Biochemist: What is the target, and where does the binder sit?

Structural biologist: It is a prenyltransferase from Pseudomonadota, or possibly one domain of it. The site is a largely hydrophobic helical surface bordered by charged loops. All structures and binding effects here are inferred by computation, not measured.

Biochemist: The target sequence is: MPTPSTNDLPLAVDLDGTLIRTDVFARQLLSFVAREPWRVPQLLVWFARGRAYVKARLAGYAPDPATLPYDERVLAWLQAERARGRTIVLASASDRRAVEAVAAHVGVFDAVFASDGRTNLKARRKAEALKAAFPQGFVYAGNESADLAVWEAAAGVVLVNCDPALARKCRSRFAIECSFPR

The starting 72-residue minibinder is: MSRARLYSPSVRRSILRFALSFYRAMRSDGDPDDEEAVDARLYGEFLAAYPEDRAFVAEFARAFRRAFRRRR

The predicted pose of the binder on its target:
């Protein structure tokens, strides 16, 4: 049986700065501040419980997924990969409710990996979750230096909207499947 | 839907300053991001969210970027 190429491995795609050209938490925070400015001190009380808890408390302030600024190049690529039968997952440190709403709207994802009010699924924790789910290997699409921990665990790398220094670093260290420059 | 319009411009600026500081604290989890990429994204998001306060938001973005210029 021939060894499948890395392009056949599951594809894990980040949300903020990768699938969309914005940050869901920033949108949630600004919406909360705009709608309920008298509750702003509550943010400190929630922060004492941890970052995942804050994200869970703000999950109801997520923007409508239909209004998000999707990177159309990334969407077209994901649609093509789904048409090839590739497994595609959305993997984000954003709260699960917001991530699931985006995944349902876009319609190309087989699963969601997200923060759940207790675990902030970022960097090393995201890498561990993806390795556990895909012991055969996975390809990861990300945009920033926090994604280095996940890329180091991946069998292949997709670069999306990376600054030039990070892109050069990744090209020298990793097998790049494709890239979508700024 | 902005209830922040019930406050004077100076109170709204104070609320926004706090929100920016809080956002920075949320992202500072011991694994620092690329400061330039973080600054650019934050700048774009705040300009889009508060177009009537562009000069104020621009000053916040500069101050926020300065606060993020740390090496590890």
């Amino acid at each position: 049986m021939p060894t499948p190429s890395t392009n056949d491995l599951p594809l894990a795609v980040d949300l903020d700065g990768t699938l969309i050209r914005t940050d869901v938490f920033a949108r949630q925070l600004l919406s909360f501040v705009a709608r309920e400015p008298w509750r702003v001190p509550q943010l400190l009380v929630w922060f004492a419980r941890g970052r995942a808890y804050v994200k869970a408390r703000l999950a109801g302030y997520a923007p409508d997924p239909a209004t998000l600024p999707y990177d159309e190049r990334v969407l077209a690529w994901l649609q093509a990969e789904r048409a090839r039968g590739r497994t595609i997952v959305l993997a984000s440190a954003s709260d699960r409710r917001a991530v699931e709403a985006v995944a349902a709207h876009v319609g190309v994802f087989d699963a969601v990996f997200a923060s759940d009010g207790r675990t902030n699924l970022k960097a090393r924790r995201k890498a561990e979750a993806l390795k556990a789910a895909f012991p055969q290997g996975f390809v990861y699409a990300g945009n920033e230096s926090a994604d280095l921990a996940v890329w180091e665990a991946a069998a292949g790398v997709v670069l999306v909207n990376c600054d030039p220094a990070l892109a050069r670093k990744c090209r020298s260290r990793f097998a790049i499947e494709c890239s979508f420059p700024r | 839907m902005s209830r922040a319009r019930l406050y004077s411009p100076s109170v709204r600026r104070s609320i926004l300053r706090f929100a920016l500081s809080f956002y920075r604290a949320m992202r500072s989890d011991g694994d620092p991001d690329d400061e330039e990429a973080v600054d650019a994204r934050l700048y774009g998001e705040f300009l889009a969210a508060y177009p009537e306060d562009r000069a104020f938001v621009a000053e916040f973005a500069r101050a926020f970027r300065r606060a993020f210029r740390r090496r590890r």

For the A25D/F46I variant, which way does binding move, if at all?

Structural biologist: Downward: predicted binding deteriorates. In the starting binder, A25 makes a backbone hydrogen bond to target R51, and F46 rests against target L30. The variant has no reliable placement, so the contacts cannot show which change is responsible.

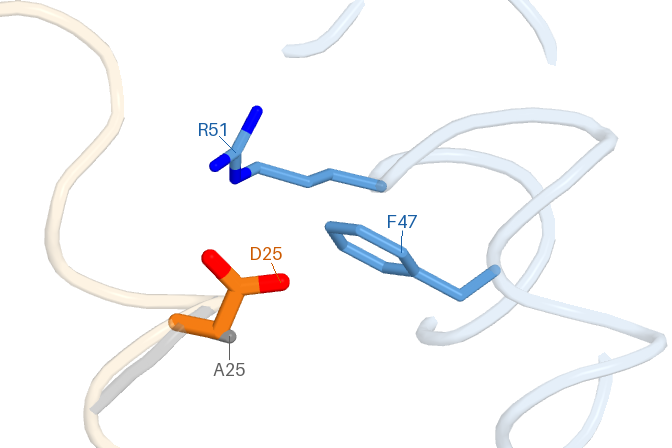
A25D near target F47 and R51, with the old side chain gray, the new one orange and target residues blue. Here and below, any dashes link polar atoms that lie close in one sampled model; only those that persist from model to model count as bonds in the text.

Biochemist: Does S28A leave affinity intact?

Structural biologist: Yes, predicted affinity is about the same. Either residue in this binder loop only grazes target R51, though the pose shifts. S28 stays.

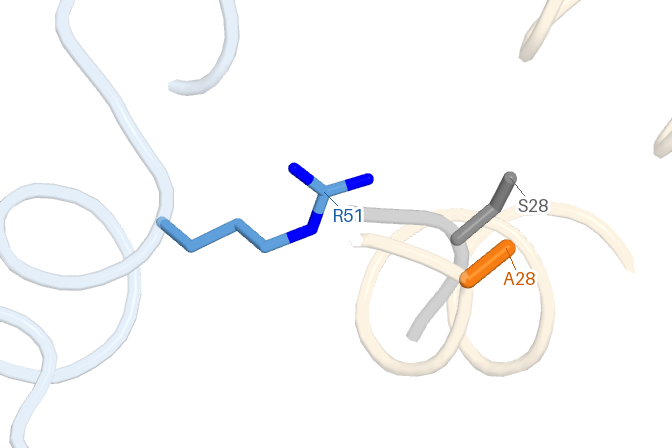
S28A beside target R51.

Biochemist: How does M26Q bind compared with the best design so far?

Structural biologist: It is predicted to bind far more weakly. M26, on the binder's first helix, nestles among target F25, F47, R51, V54 and K55. The glutamine variant cannot be placed confidently, probably because a polar amide is costly to bury there.

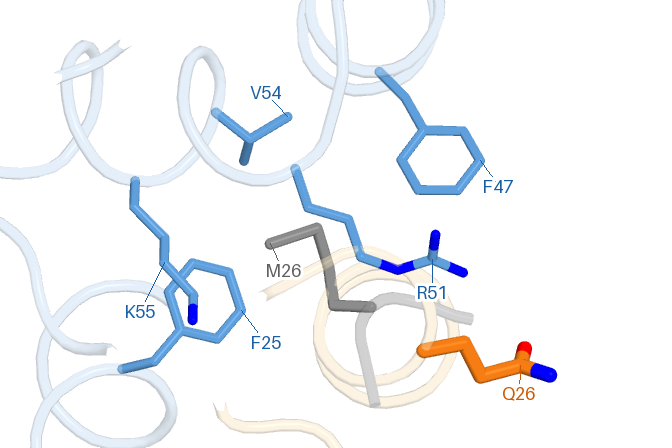
M26Q overlaid on the earlier pose, among target F25, F47, R51, V54 and K55.

Biochemist: Does R3A/E45R/Y50F move binding either way?

Structural biologist: There is essentially no predicted change. The pose shifts, and binder A3 keeps target P37 and W38 but loses A34 and R35. Binder R45 gives up the glutamate's bonds to target T22 and R27, while binder F50 picks up target V40. Gains may offset losses, and the starting design stays.

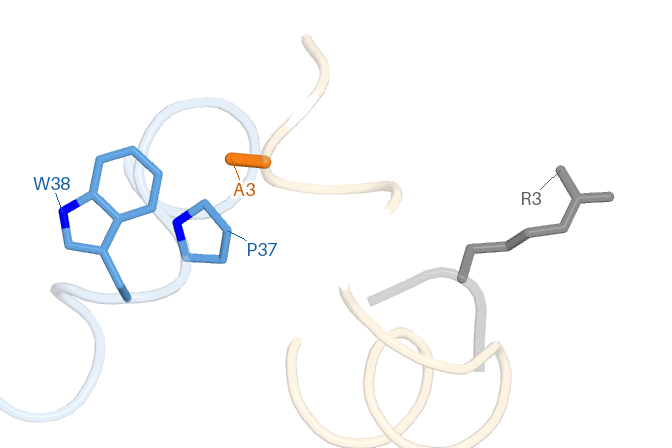
R3A near target P37 and W38, with the old binder overlaid on the new pose.

Biochemist: Is affinity unchanged by A4F/L42F?

Structural biologist: No, predicted affinity increases greatly. Binder F4 keeps the backbone hydrogen bond to target A34 and adds packing against V33 and A34. On the binder's second helix, F42 reaches target L30, whereas leucine had no steady contact. Both rings plausibly cover exposed hydrophobic surface, and both carry forward.

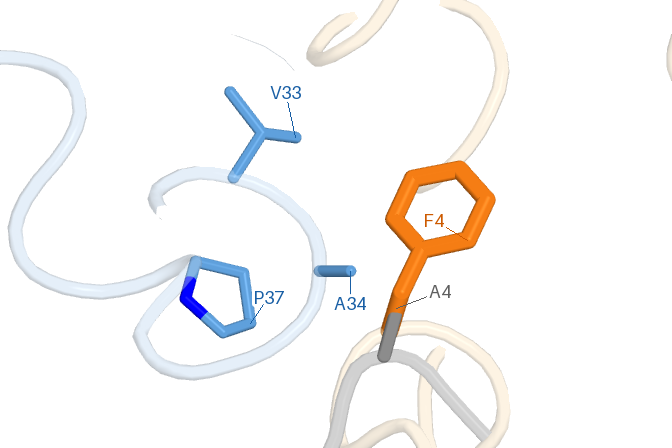
A4F beside target V33, A34 and P37.

Biochemist: How does F22Y/Y50F compare with that design?

Structural biologist: It is expected to bind far more weakly. Binder F22 had sat among target L29, L43, F47 and V54, and binder Y50 against target L30 and A34. No dependable pose emerges for the variant. Burying a hydroxyl at 22 is a plausible cause, but that change isn't isolated.

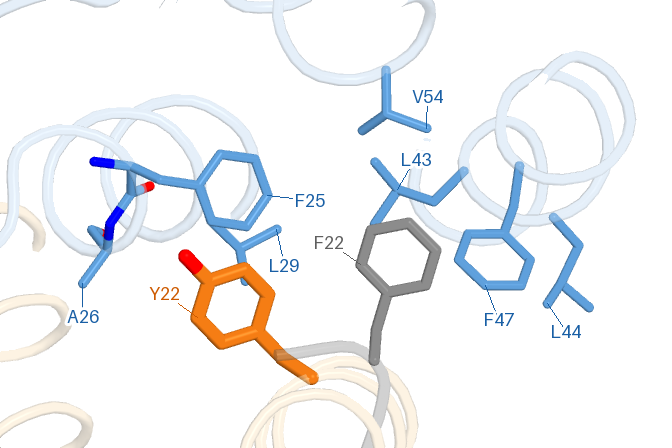
F22Y overlaid on the earlier pose, near target L29, L43, F47 and V54.

Biochemist: Which direction does binding take with E45L?

Structural biologist: Sharply downward, in the prediction. Binder E45 hydrogen-bonds to target T22 and the D23 backbone, and forms a salt bridge with target R27. Leucine can do neither and merely brushes the surface. Yet E45R was tolerated alongside other changes in a shifted pose, so the glutamate's value seems to depend on context.

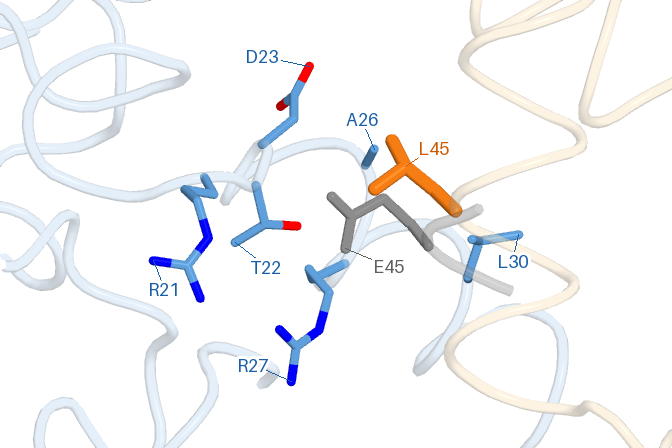
E45L near target T22, D23, A26, R27 and L30.

Biochemist: Does A19V leave affinity where it was?

Structural biologist: No, computed affinity increases. The binder's alanine hardly reaches target L29 and V33, while valine presses against both and V40 too. Its two extra methyl groups apparently fill a hydrophobic gap. V19 joins the best design so far.

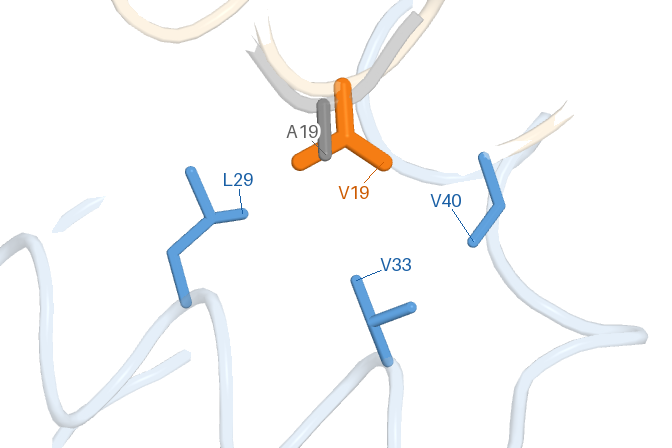
A19V among target L29, V33 and V40.

Biochemist: How does S2R/F4Y/F46Y bind by comparison?

Structural biologist: It is predicted to bind far more tightly. Binder R2 leans on target A34, which serine only skimmed, and binder Y4 adds packing against target A34 and P37. Binder Y46 meets target L30 as phenylalanine did. Broader coverage by the N-terminal loop may explain the gain, though no single change can take credit. All three are kept.

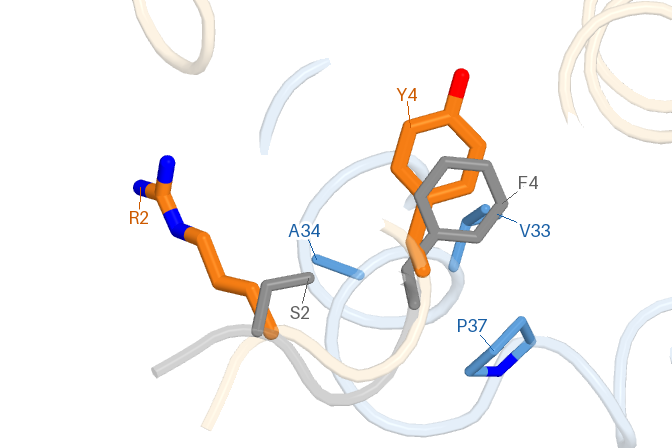
F4Y and S2R beside target V33, A34 and P37.

Biochemist: For F18L, is there a shift in either direction?

Structural biologist: No appreciable shift is predicted. Leucine contacts target V40 and L44 just as phenylalanine does, suggesting that this position needs no ring. The binder keeps F18.

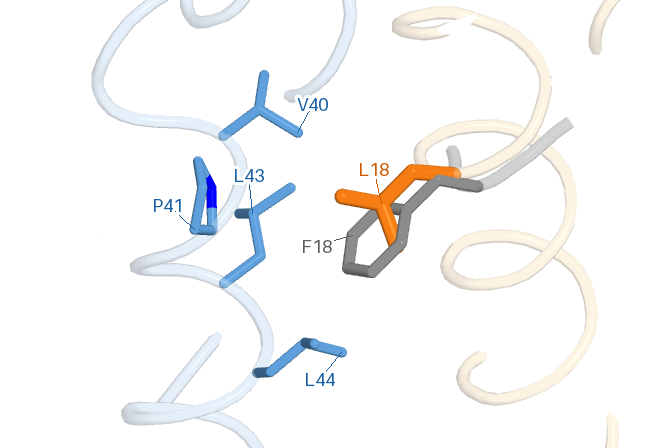
F18L near target V40, P41, L43 and L44.

Biochemist: Does M26E leave affinity intact?

Structural biologist: No, predicted affinity drops steeply. Methionine's fit between target F25, F47 and V54 gives way to an uncertain placement. Although target R51 and K55 are positive, the pocket seems to want a nonpolar occupant, consistent with M26Q.

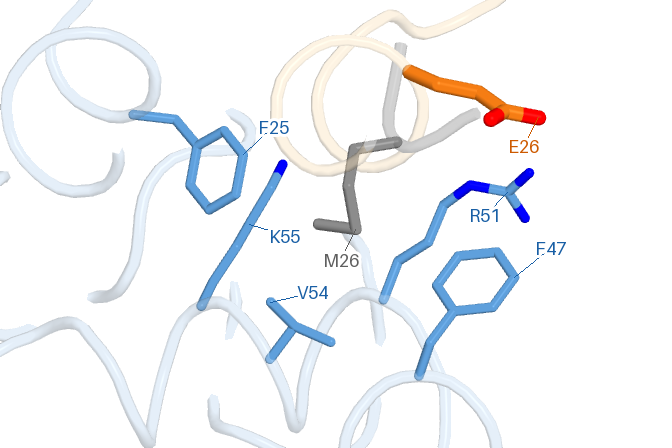
M26E overlaid on the earlier pose, among target F25, F47, R51, V54 and K55.

Biochemist: How does Y23E/R27K/E45D compare with the best design so far?

Structural biologist: Its modelled binding is far weaker. Binder Y23 hydrogen-bonds to target D23, whereas glutamate puts a like charge beside it. Binder K27 keeps arginine's salt bridge to target D23 but loses the one to E144, and the shorter binder D45 has no steady partner. The pose also shifts. Together, the changes probably disrupt the polar network.

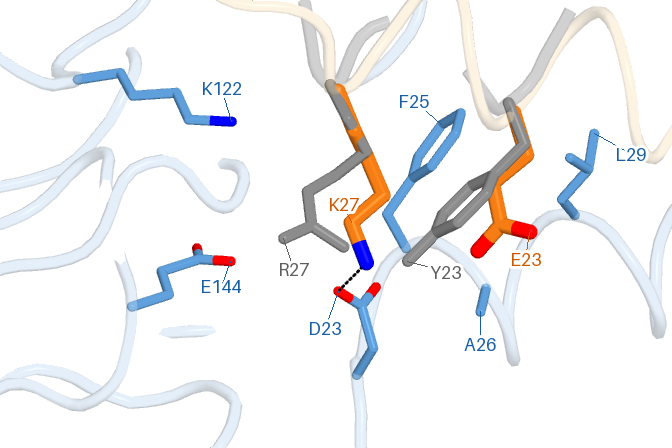
Y23E and R27K near target D23, F25, L29, K122 and E144.

Biochemist: Which way does binding go with Y4L/Y7L/R27E?

Structural biologist: Downward: computed binding deteriorates. Binder L4 loses target P37, while binder L7 retains it. Binder E27 gains a salt bridge with target K122, but forfeits those to D23 and E144 and sits near D23's negative charge. That looks a poor trade, though the loop changes may contribute.

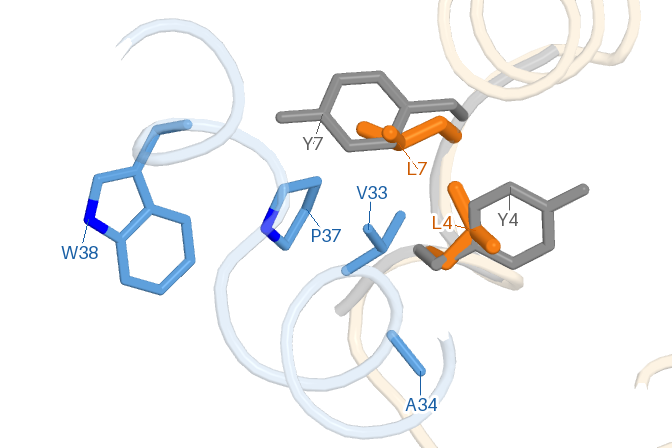
Y4L and Y7L beside target V33, A34, P37 and W38.

Biochemist: Is affinity unchanged by Y4A?

Structural biologist: No, predicted affinity drops. Alanine keeps the backbone hydrogen bond to target A34 and contact with P37, but loses the packing against V33 and A34. This single change suggests that the large side chain itself matters.

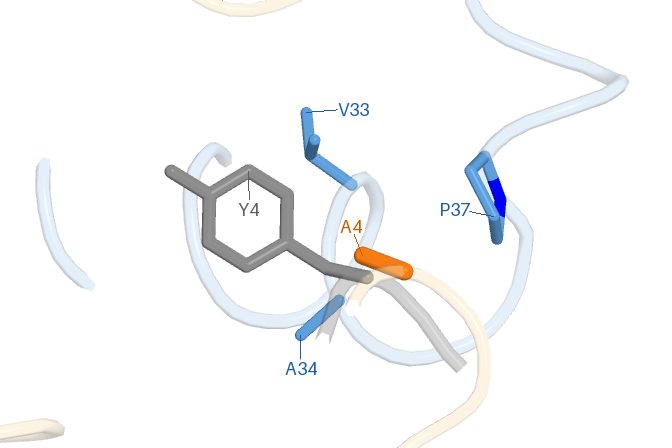
Y4A beside target V33, A34 and P37.

Biochemist: How does R2W/F22I bind relative to the best design so far?

Structural biologist: It is expected to bind more weakly. Binder W2 only grazes target A34, where arginine packed. Binder I22 loses target L29, F47 and V54 and scarcely reaches L43. An underfilled pocket is a likely cause, but the two effects cannot be separated.

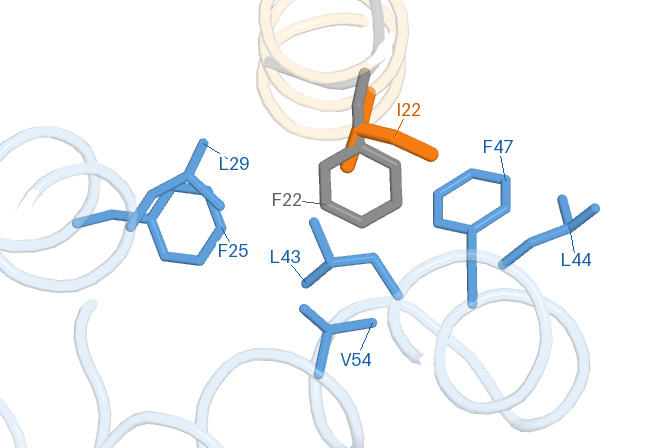
F22I among target F25, L29, L43, L44, F47 and V54.

Biochemist: Which design is best overall?

Structural biologist: The one carrying S2R/A4Y/A19V/L42F/F46Y relative to the start. It is predicted to bind far better, with a confidently modelled interface.

Its sequence is: MRRYRLYSPSVRRSILRFVLSFYRAMRSDGDPDDEEAVDARFYGEYLAAYPEDRAFVAEFARAFRRAFRRRR

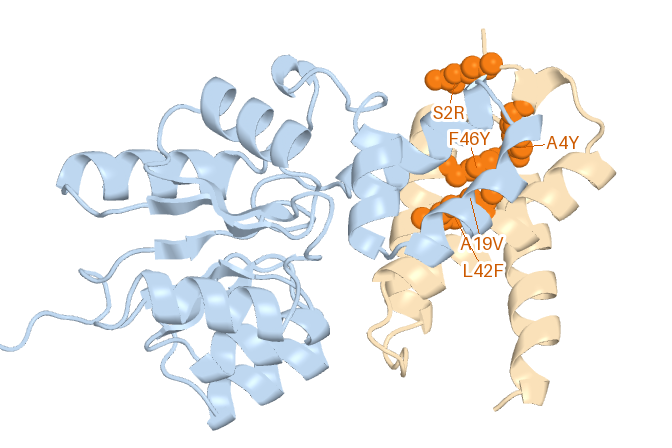
The final complex, with the target pale blue, the binder pale orange and side chains that differ from the start as orange spheres.

Biochemist: What does this target want from a binder?

Structural biologist: The predictions favor a well-fitted hydrophobic face on the binder's first helix: valine at 19, phenylalanine at 22 and methionine at 26, with phenylalanine or leucine at 18. They also favor an aromatic residue at 4, over target V33, A34 and P37. Arginine at 2 and rings at 42 and 46, both against target L30, are supported only in combination.

At the polar edge, they favor binder Y23 and R27 facing target D23, with that arginine also reaching target E144, and binder E45 pairing with target T22 and R27. They disfavor glutamine or glutamate at binder position 26, alanine at 4 and leucine at 45. Less certainly, since the changes came in groups, they argue against tyrosine or isoleucine at 22 and acidic residues at 23, 25 or 27.